User: The target is the toxin component of a bacterial toxin-antitoxin system: MSVVKTVTVRAGQQHAFKVFTAGFATWWPSSHHIGKADMAEAIMEQRQGGRWYERGVDGRECDWGTVLVYDPPNRVVVSWHLNGEWAYDPDPAKASEVEIRFVAEGPDVTRVELEHRHFERHGGNWQAVASGVDNENGWAGILRGYADIAAA

The starting design is a 78-residue minibinder: MSEEDVMEERLSRKLRRVYREFLRVERRFAGDREAEEMKSALRAMRNVLEGSLRGWVNLEQMREWSRDLDSMRRFFRR

Predicted structure:
Amino acid sequence: MSVVKTVTVRAGQQHAFKVFTAGFATWWPSSHHIGKADMAEAIMEQRQGGRWYERGVDGRECDWGTVLVYDPPNRVVVSWHLNGEWAYDPDPAKASEVEIRFVAEGPDVTRVELEHRHFERHGGNWQAVASGVDNENGWAGILRGYADIAAA
Amino acid sequence: MSEEDVMEERLSRKLRRVYREFLRVERRFAGDREAEEMKSALRAMRNVLEGSLRGWVNLEQMREWSRDLDSMRRFFRR
């Protein structure tokens, strides 16, 4: 099963990629986190094998996943370790994947395509993860916020 | 106080009650597949409501959870 969302960003491909990755903290919504404290920032490290995580105002970090592919300015793939109980499972065999592709459609227009896939790897009630990301508060709303921030 | 805040408070109180009831009868349902699914759902609700996962669930999901908790309570009392 996969969830696919697309958004158009009024910016060039390199800028859209940079805002999505290096600028992750500027657009990720403060309401979407797993730590107990309010979130101070969300971080996507800019390298294969990097971390994808949050830091709370209490200084504690909570990992969301790992950067599996880092191919600027075209593509980034991360693992998603939050399972159907909304709990972190560190086992990479049980993680789903989120792929983000950046397709230039002009010098100042980029199509950004997100695919969240392999939910079944979570086991258990993996459908809860798919439902959680496939609604107005999930990827659709999150990507609209990203596109607004990324617009040049 | 928003509709979401009121619903969240009500849902949290109901969850704590139903979770306590489940723990009292858990051994009676050992190995029961439906009870295992309910246990997993109870853990998910707890993680969201106690773990500050507010953004990942909306009002409709909270309403569904409230109904699910009512059904679980009936099941546990059999």
């Amino acid at each position: 099963m996969s969830v696919v969302k697309t958004v158009t960003v009024r910016a060039g491909q390199q800028h859209a990629f940079k805002v999505f990755t290096a600028g992750f903290a500027t657009w990720w919504p403060s309401s979407h986190h797993i730590g107990k404290a309010d979130m101070a920032e969300a971080i996507m490290e800019q390298r294969q094998g990097g971390r994808w995580y949050e830091r709370g105002v209490d200084g504690r970090e909570c990992d969301w996943g790992t950067v599996l592919v880092y191919d600027p300015p075209n593509r980034v793939v991360v693992s998603w370790h939050l399972n159907g109980e909304w709990a972190y499972d560190p086992d990479p065999a049980k993680a789903s994947e989120v792929e983000i592709r950046f397709v230039a459609e002009g010098p100042d227009v980029t199509r950004v395509e997100l695919e969240h896939r392999h939910f079944e790897r979570h086991g258990g009630n993996w459908q809860a993860v798919a439902s959680g990301v496939d609604n107005e508060n999930g990827w659709a709303g999150i990507l609209r916020g990203y596109a607004d921030i990324a617009a040049a | 106080m928003s509709e979401e805040d009121v619903m969240e408070e009500r849902l949290s109180r109901k969850l704590r009650r139903v979770y306590r009831e489940f723990l009292r009868v858990e051994r009676r349902f050992a190995g029961d597949r439906e009870a295992e699914e309910m246990k997993s759902a109870l853990r998910a609700m707890r993680n969201v409501l106690e773990g500050s996962l507010r953004g990942w669930v909306n009002l409709e999901q909270m309403r569904e959870w409230s109904r699910d908790l009512d059904s679980m309570r009936r099941f546990f009392r059999r």

How does it sit on the target?

Expert: Every structure and binding outcome here comes from computation, not measurement. On the binder's second helix, S40, R43, A44 and N47 gather around target E85, with R43 forming a salt bridge, while N47 and V48 lean on target W86. In the following binder loop, S52, L53 and G55 meet the target's S31 to I34 stretch, and W56 nestles among target W28, H32, W80, W86, V133 and I142.

User: Would a binder with S12T, R46A and S52G outcompete the start?

Expert: No, it is predicted to lose. S52 rests against target H33, while the other two positions make no lasting contact. The variant has no reliable pose, so the cause is unclear.

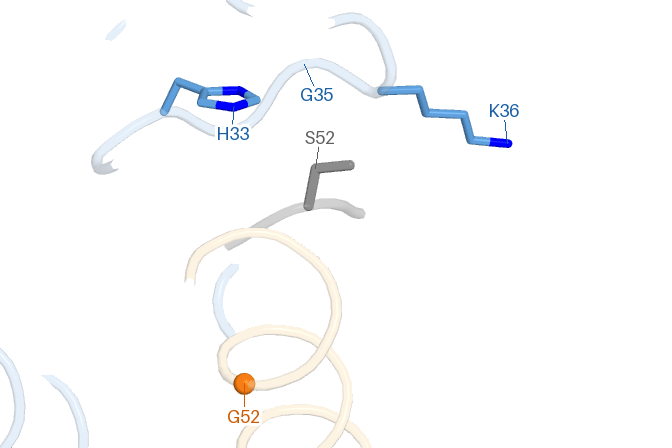
S52G overlaid on the earlier pose near target H33, G35 and K36, with the old side chain gray, the new orange and target residues blue. The close-ups each come from a single predicted structure, whose polar contacts are dashed; the discussion ignores those that don't recur across predictions.

User: Do A44L, S52R and L53R undermine what the start does well?

Expert: No, predicted binding keeps pace, and the start is retained. L44 adds contact with target W86, while R53 loses it but keeps target I34, and R52 only grazes the target. These changes may offset each other.

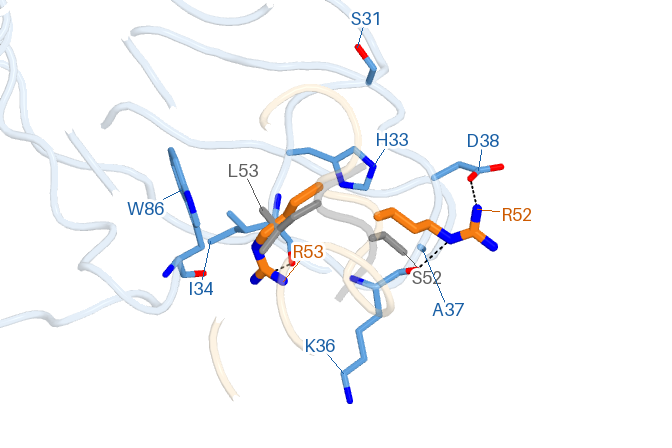
S52R and L53R near target H33, I34, K36 and W86.

User: How do A44L, G51K and S52A affect the thermodynamic favorability of binding?

Expert: It is predicted to go down, with no dependable placement. G51 skims target I34 and G35, where lysine might crowd the loop, but that mutation is not isolated.

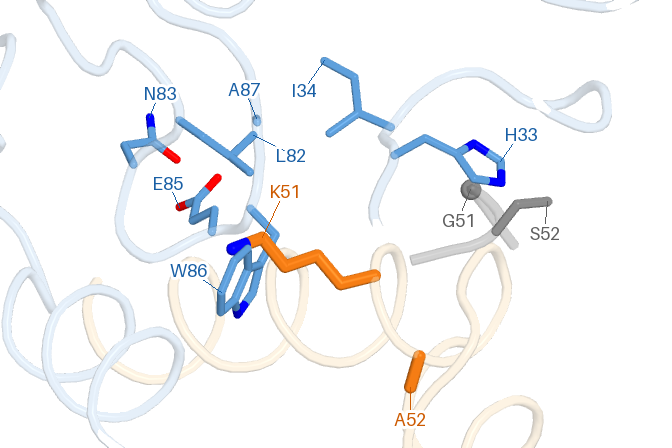
S52A and G51K overlaid on the earlier pose near target H33, I34 and W86.

User: Do R43L, V48I and E50N reduce affinity?

Expert: Yes, modelled affinity decreases. The new pose is uncertain, but leucine cannot reproduce R43's salt bridge to target E85. Altering V48 beside target W86, or E50 near target K36, could also contribute.

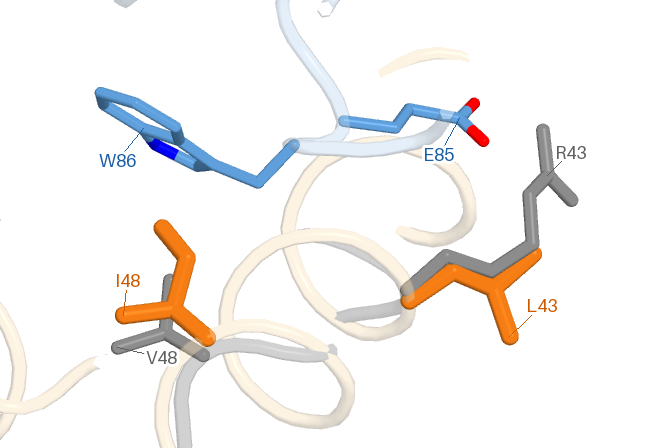
R43L and V48I overlaid on the earlier pose near target E85 and W86.

User: With R43K, L53F and G55Y, is binding tightened or loosened?

Expert: Loosened, by the look of the prediction, which settles on no pose. G55's backbone hydrogen-bonds to target S31 and H32, and L53 lies against target I34 and W86. Two aromatic rings may overfill this loop, and lysine may meet target E85 less well.

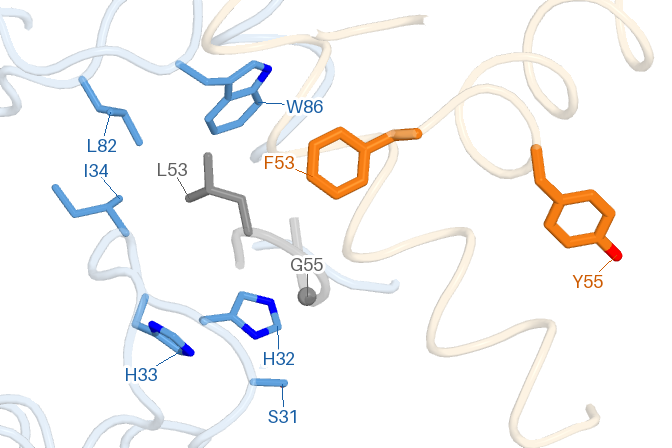
G55Y and L53F overlaid on the earlier pose near target S31, H32, I34 and W86.

User: Describe the change in affinity from S40N, V48I and W56Y.

Expert: Predicted affinity falls, and the new contacts are unknown. Tyrosine may fill the target's aromatic pocket less fully than W56, though the accompanying mutations also alter residues touching target E85 and W86.

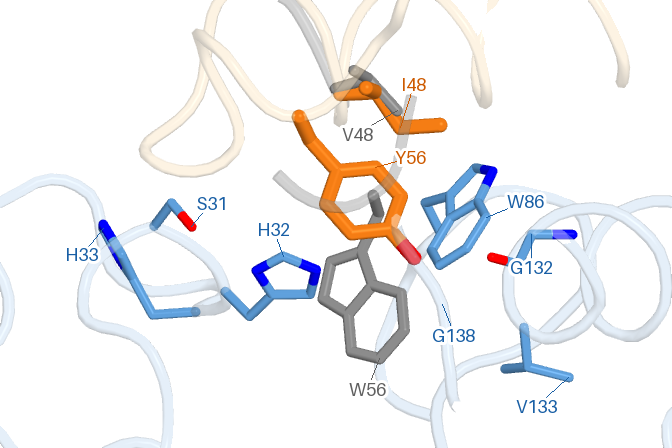
W56Y and V48I overlaid on the earlier pose near target H32, W86 and V133.

User: Would the S40R, A44Q and V48M variant outcompete the start?

Expert: No, it is expected to lose. Small S40 and A44 sit against target E85, and V48 against target W86. Longer side chains might fit poorly, but no trustworthy pose confirms this.

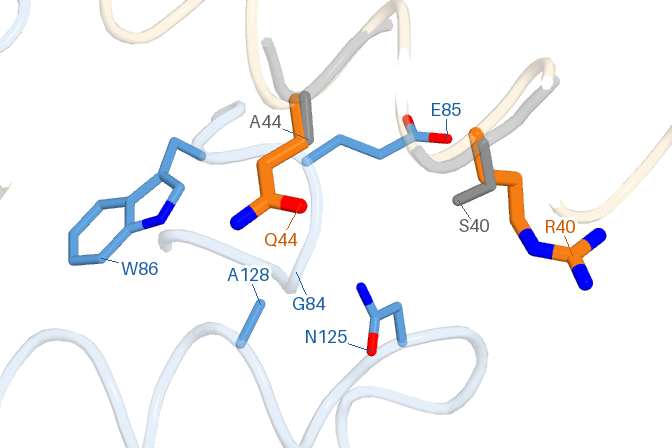
A44Q and S40R near target G84, E85 and W86.

User: Do S40Y, N47W and V48W undermine the existing interface?

Expert: Yes, they weaken predicted binding and leave the placement unresolved. S40 hydrogen-bonds to target E85, and N47 to that residue's backbone. Three bulky aromatics plausibly disrupt those bonds and crowd target W86.

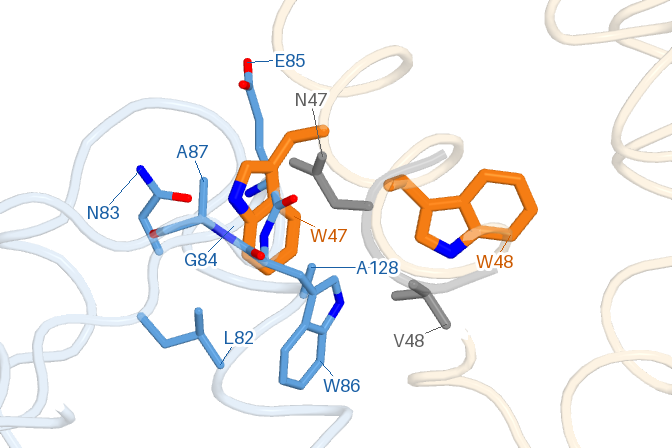
N47W and V48W overlaid on the earlier pose near target E85, W86 and A87.

User: What happens to the favorability of binding with S52G, G55A and N58D?

Expert: Computed favorability goes down, so the start remains the best design so far. All three lie in the binder loop, originally touching target S31 to H33 and brushing target N137. Without a credible new pose, the contacts offer no explanation.

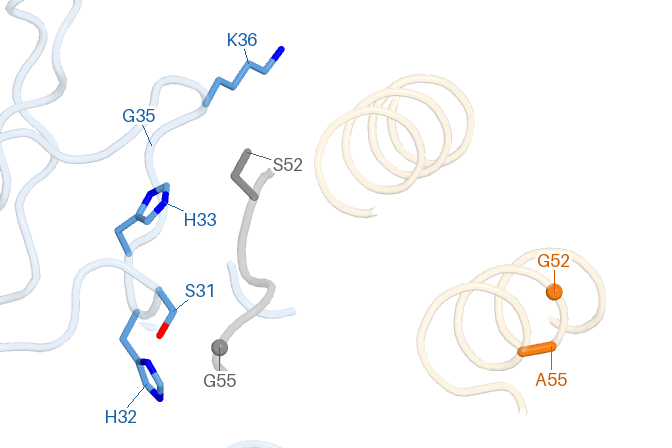
S52G and G55A overlaid on the earlier pose near target S31, H32 and H33.

User: Do L15W, S52G and S66D reduce affinity?

Expert: No, predicted affinity increases, and all three are carried forward. Where S52 simply rests on target H33, G52 forms backbone-to-backbone hydrogen bonds with target H33 and G35, perhaps because glycine bends more freely. Yet S52G also appears in two losing steps, so W15 and D66 may matter despite making no stable target contact.

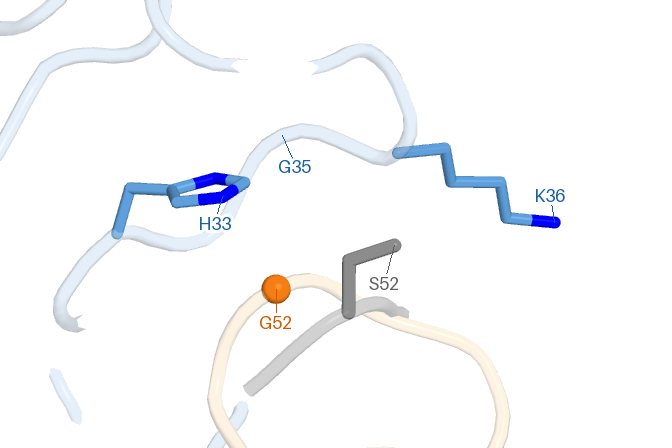
S52G near target H33, G35 and K36.

User: Do M7F, G55A and N58D tighten or loosen binding relative to this new design?

Expert: Seemingly neither, in the prediction, so they are left behind. A55 trades glycine's hydrogen bonds for simple packing against target S31 and H32, and G52 loses its bond to target G35. D58 grazes target N135, and F7 stays off the interface. The contacts don't explain why those losses are tolerated.

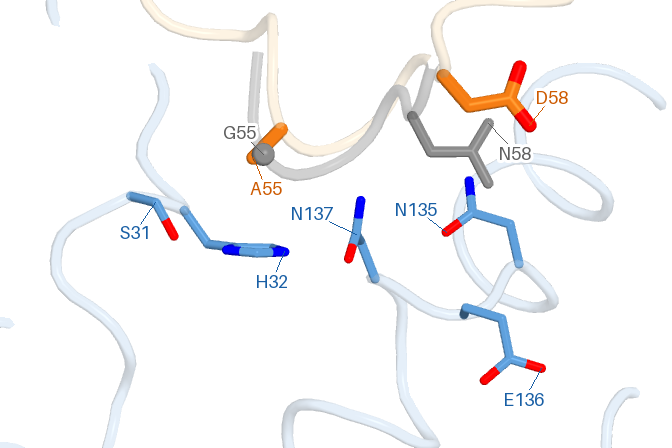
G55A and N58D near target S31, H32 and N135.

User: How does predicted affinity change with A44L, E50Y and W56F?

Expert: It falls sharply, with no reliable pose. W56 touches six target residues, and its backbone now bonds to target N135. Phenylalanine is smaller, so an underfilled pocket is plausible, as with tyrosine, though neither substitution appears alone.

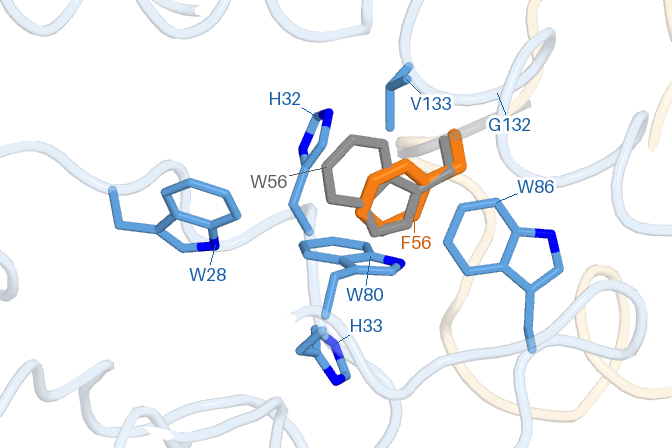
W56F near target W28, H32, W80 and W86.

User: Would the A44Q, R54A and G55S variant outcompete the best design so far?

Expert: No, the prediction has it losing, and its placement is uncertain. A44 adjoins target E85, R54 brushes target S31, and G55 bonds to target S31 and H32. Both variants carrying Q44 lose, but the loop mutations could equally be responsible.

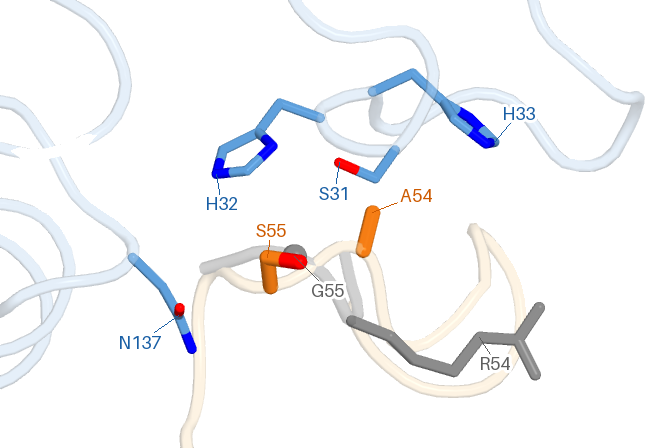
G55S and R54A near target S31, H32 and H33.

User: Do A44L, N47H and V57A undermine the best design so far?

Expert: Yes, predicted binding suffers greatly, and no clear pose emerges. V57 has no persistent target contact, and L44 is tolerated in one earlier step. Suspicion therefore falls on histidine, which may not reproduce N47's bond to the backbone of target E85.

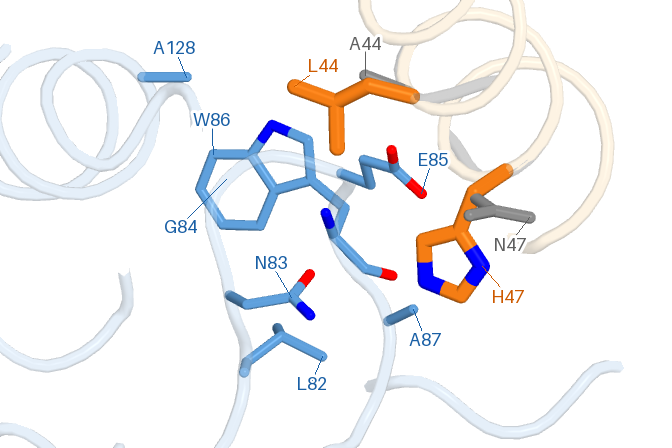
N47H and A44L overlaid on the earlier pose near target E85 and W86.

User: How is the favorability of binding affected by E4T, A44M and N47M?

Expert: It drops steeply in the prediction, leaving the new contacts undefined. E4 is off the interface, while A44 and N47 both meet target E85. Methionine cannot donate asparagine's side-chain hydrogen bond, a possible cause consistent with the other N47 replacements.

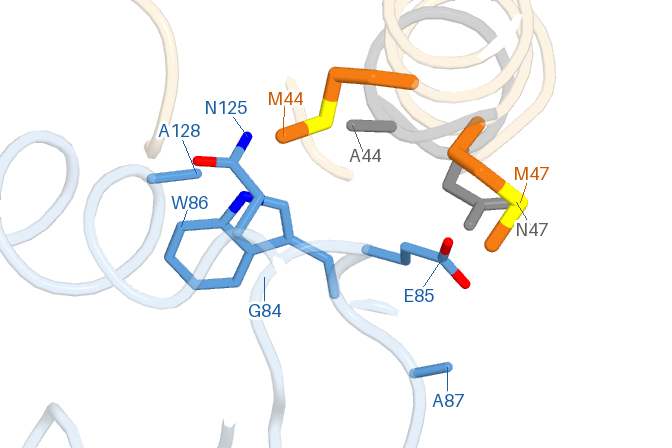
A44M and N47M near target G84, E85 and W86.

User: Do L53A, E60K and R73E lower affinity?

Expert: No, predicted affinity increases greatly, and all three are kept. A53 still touches target W86 but gives up L53's contact with target I34 and backbone bond to target H33. G52 and W56 each gain a hydrogen bond to target H33, and N58 settles against target N135. Meanwhile, V48 loses target W86, G52 loses target G35, and W56 loses target I142.

The smaller alanine may let the loop reseat. K60 and E73, on the third helix, make no lasting target contact but could act through charge or helix stability, so no single mutation gets the credit.

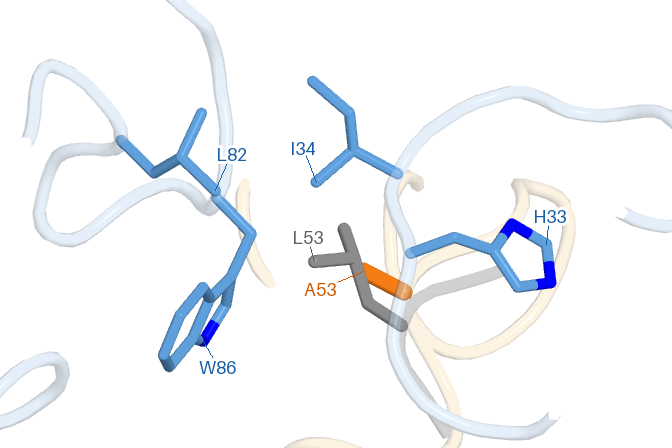
L53A near target H33, I34, L82 and W86.

User: With M1R, R46A and M62L added, is binding tighter or looser?

Expert: Modelled binding is about the same, so they are not adopted. None of these positions holds the target before or after. Elsewhere, A53 gains target I34, while W56 and N58 lose contacts with target N135, and N58 loses a hydrogen bond to target E136.

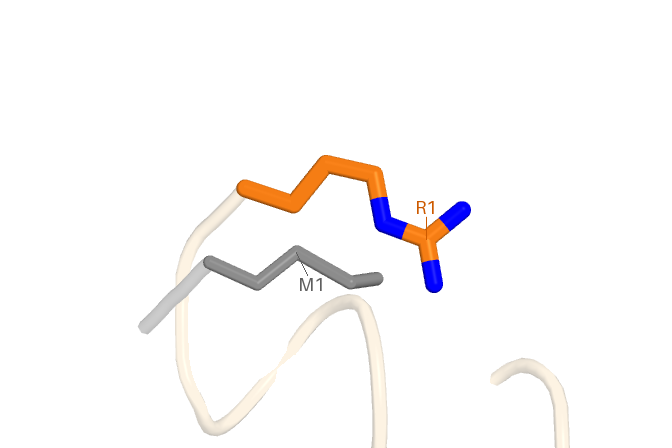
M1R, with no target residue close enough to be drawn.

User: Which design is best overall?

Expert: The one carrying L15W, S52G, L53A, E60K, S66D and R73E, which is predicted to bind far better than the start, with a confidently modelled interface.

Its sequence is: MSEEDVMEERLSRKWRRVYREFLRVERRFAGDREAEEMKSALRAMRNVLEGGARGWVNLKQMREWDRDLDSMERFFRR

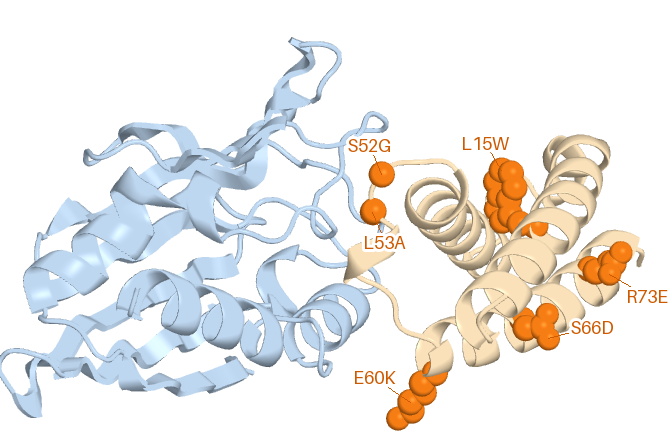
The whole final complex, with the target pale blue, the binder pale orange and side chains that differ from the start as orange spheres.

User: What does this target want from a binder?

Expert: The predictions favor two anchors. One is a helix face around target E85, with a small hydrogen-bonding S40, a positively charged R43, a compact A44 and an N47 amide reaching the target backbone. The other is a loop that places the large aromatic W56 among target W28, H32, W80, W86 and V133. Small G52, A53 and G55 accompany it, the glycine backbones bonding to target H33 and H32, while polar N58 meets target N135 and E136.

The predictions disfavor variants that replace N47 or W56, remove R43's charge, or load the helix face and loop with bulky groups, although L44 and A55 are each tolerated in one combination. Because every step combines mutations, these preferences for individual positions remain inferences.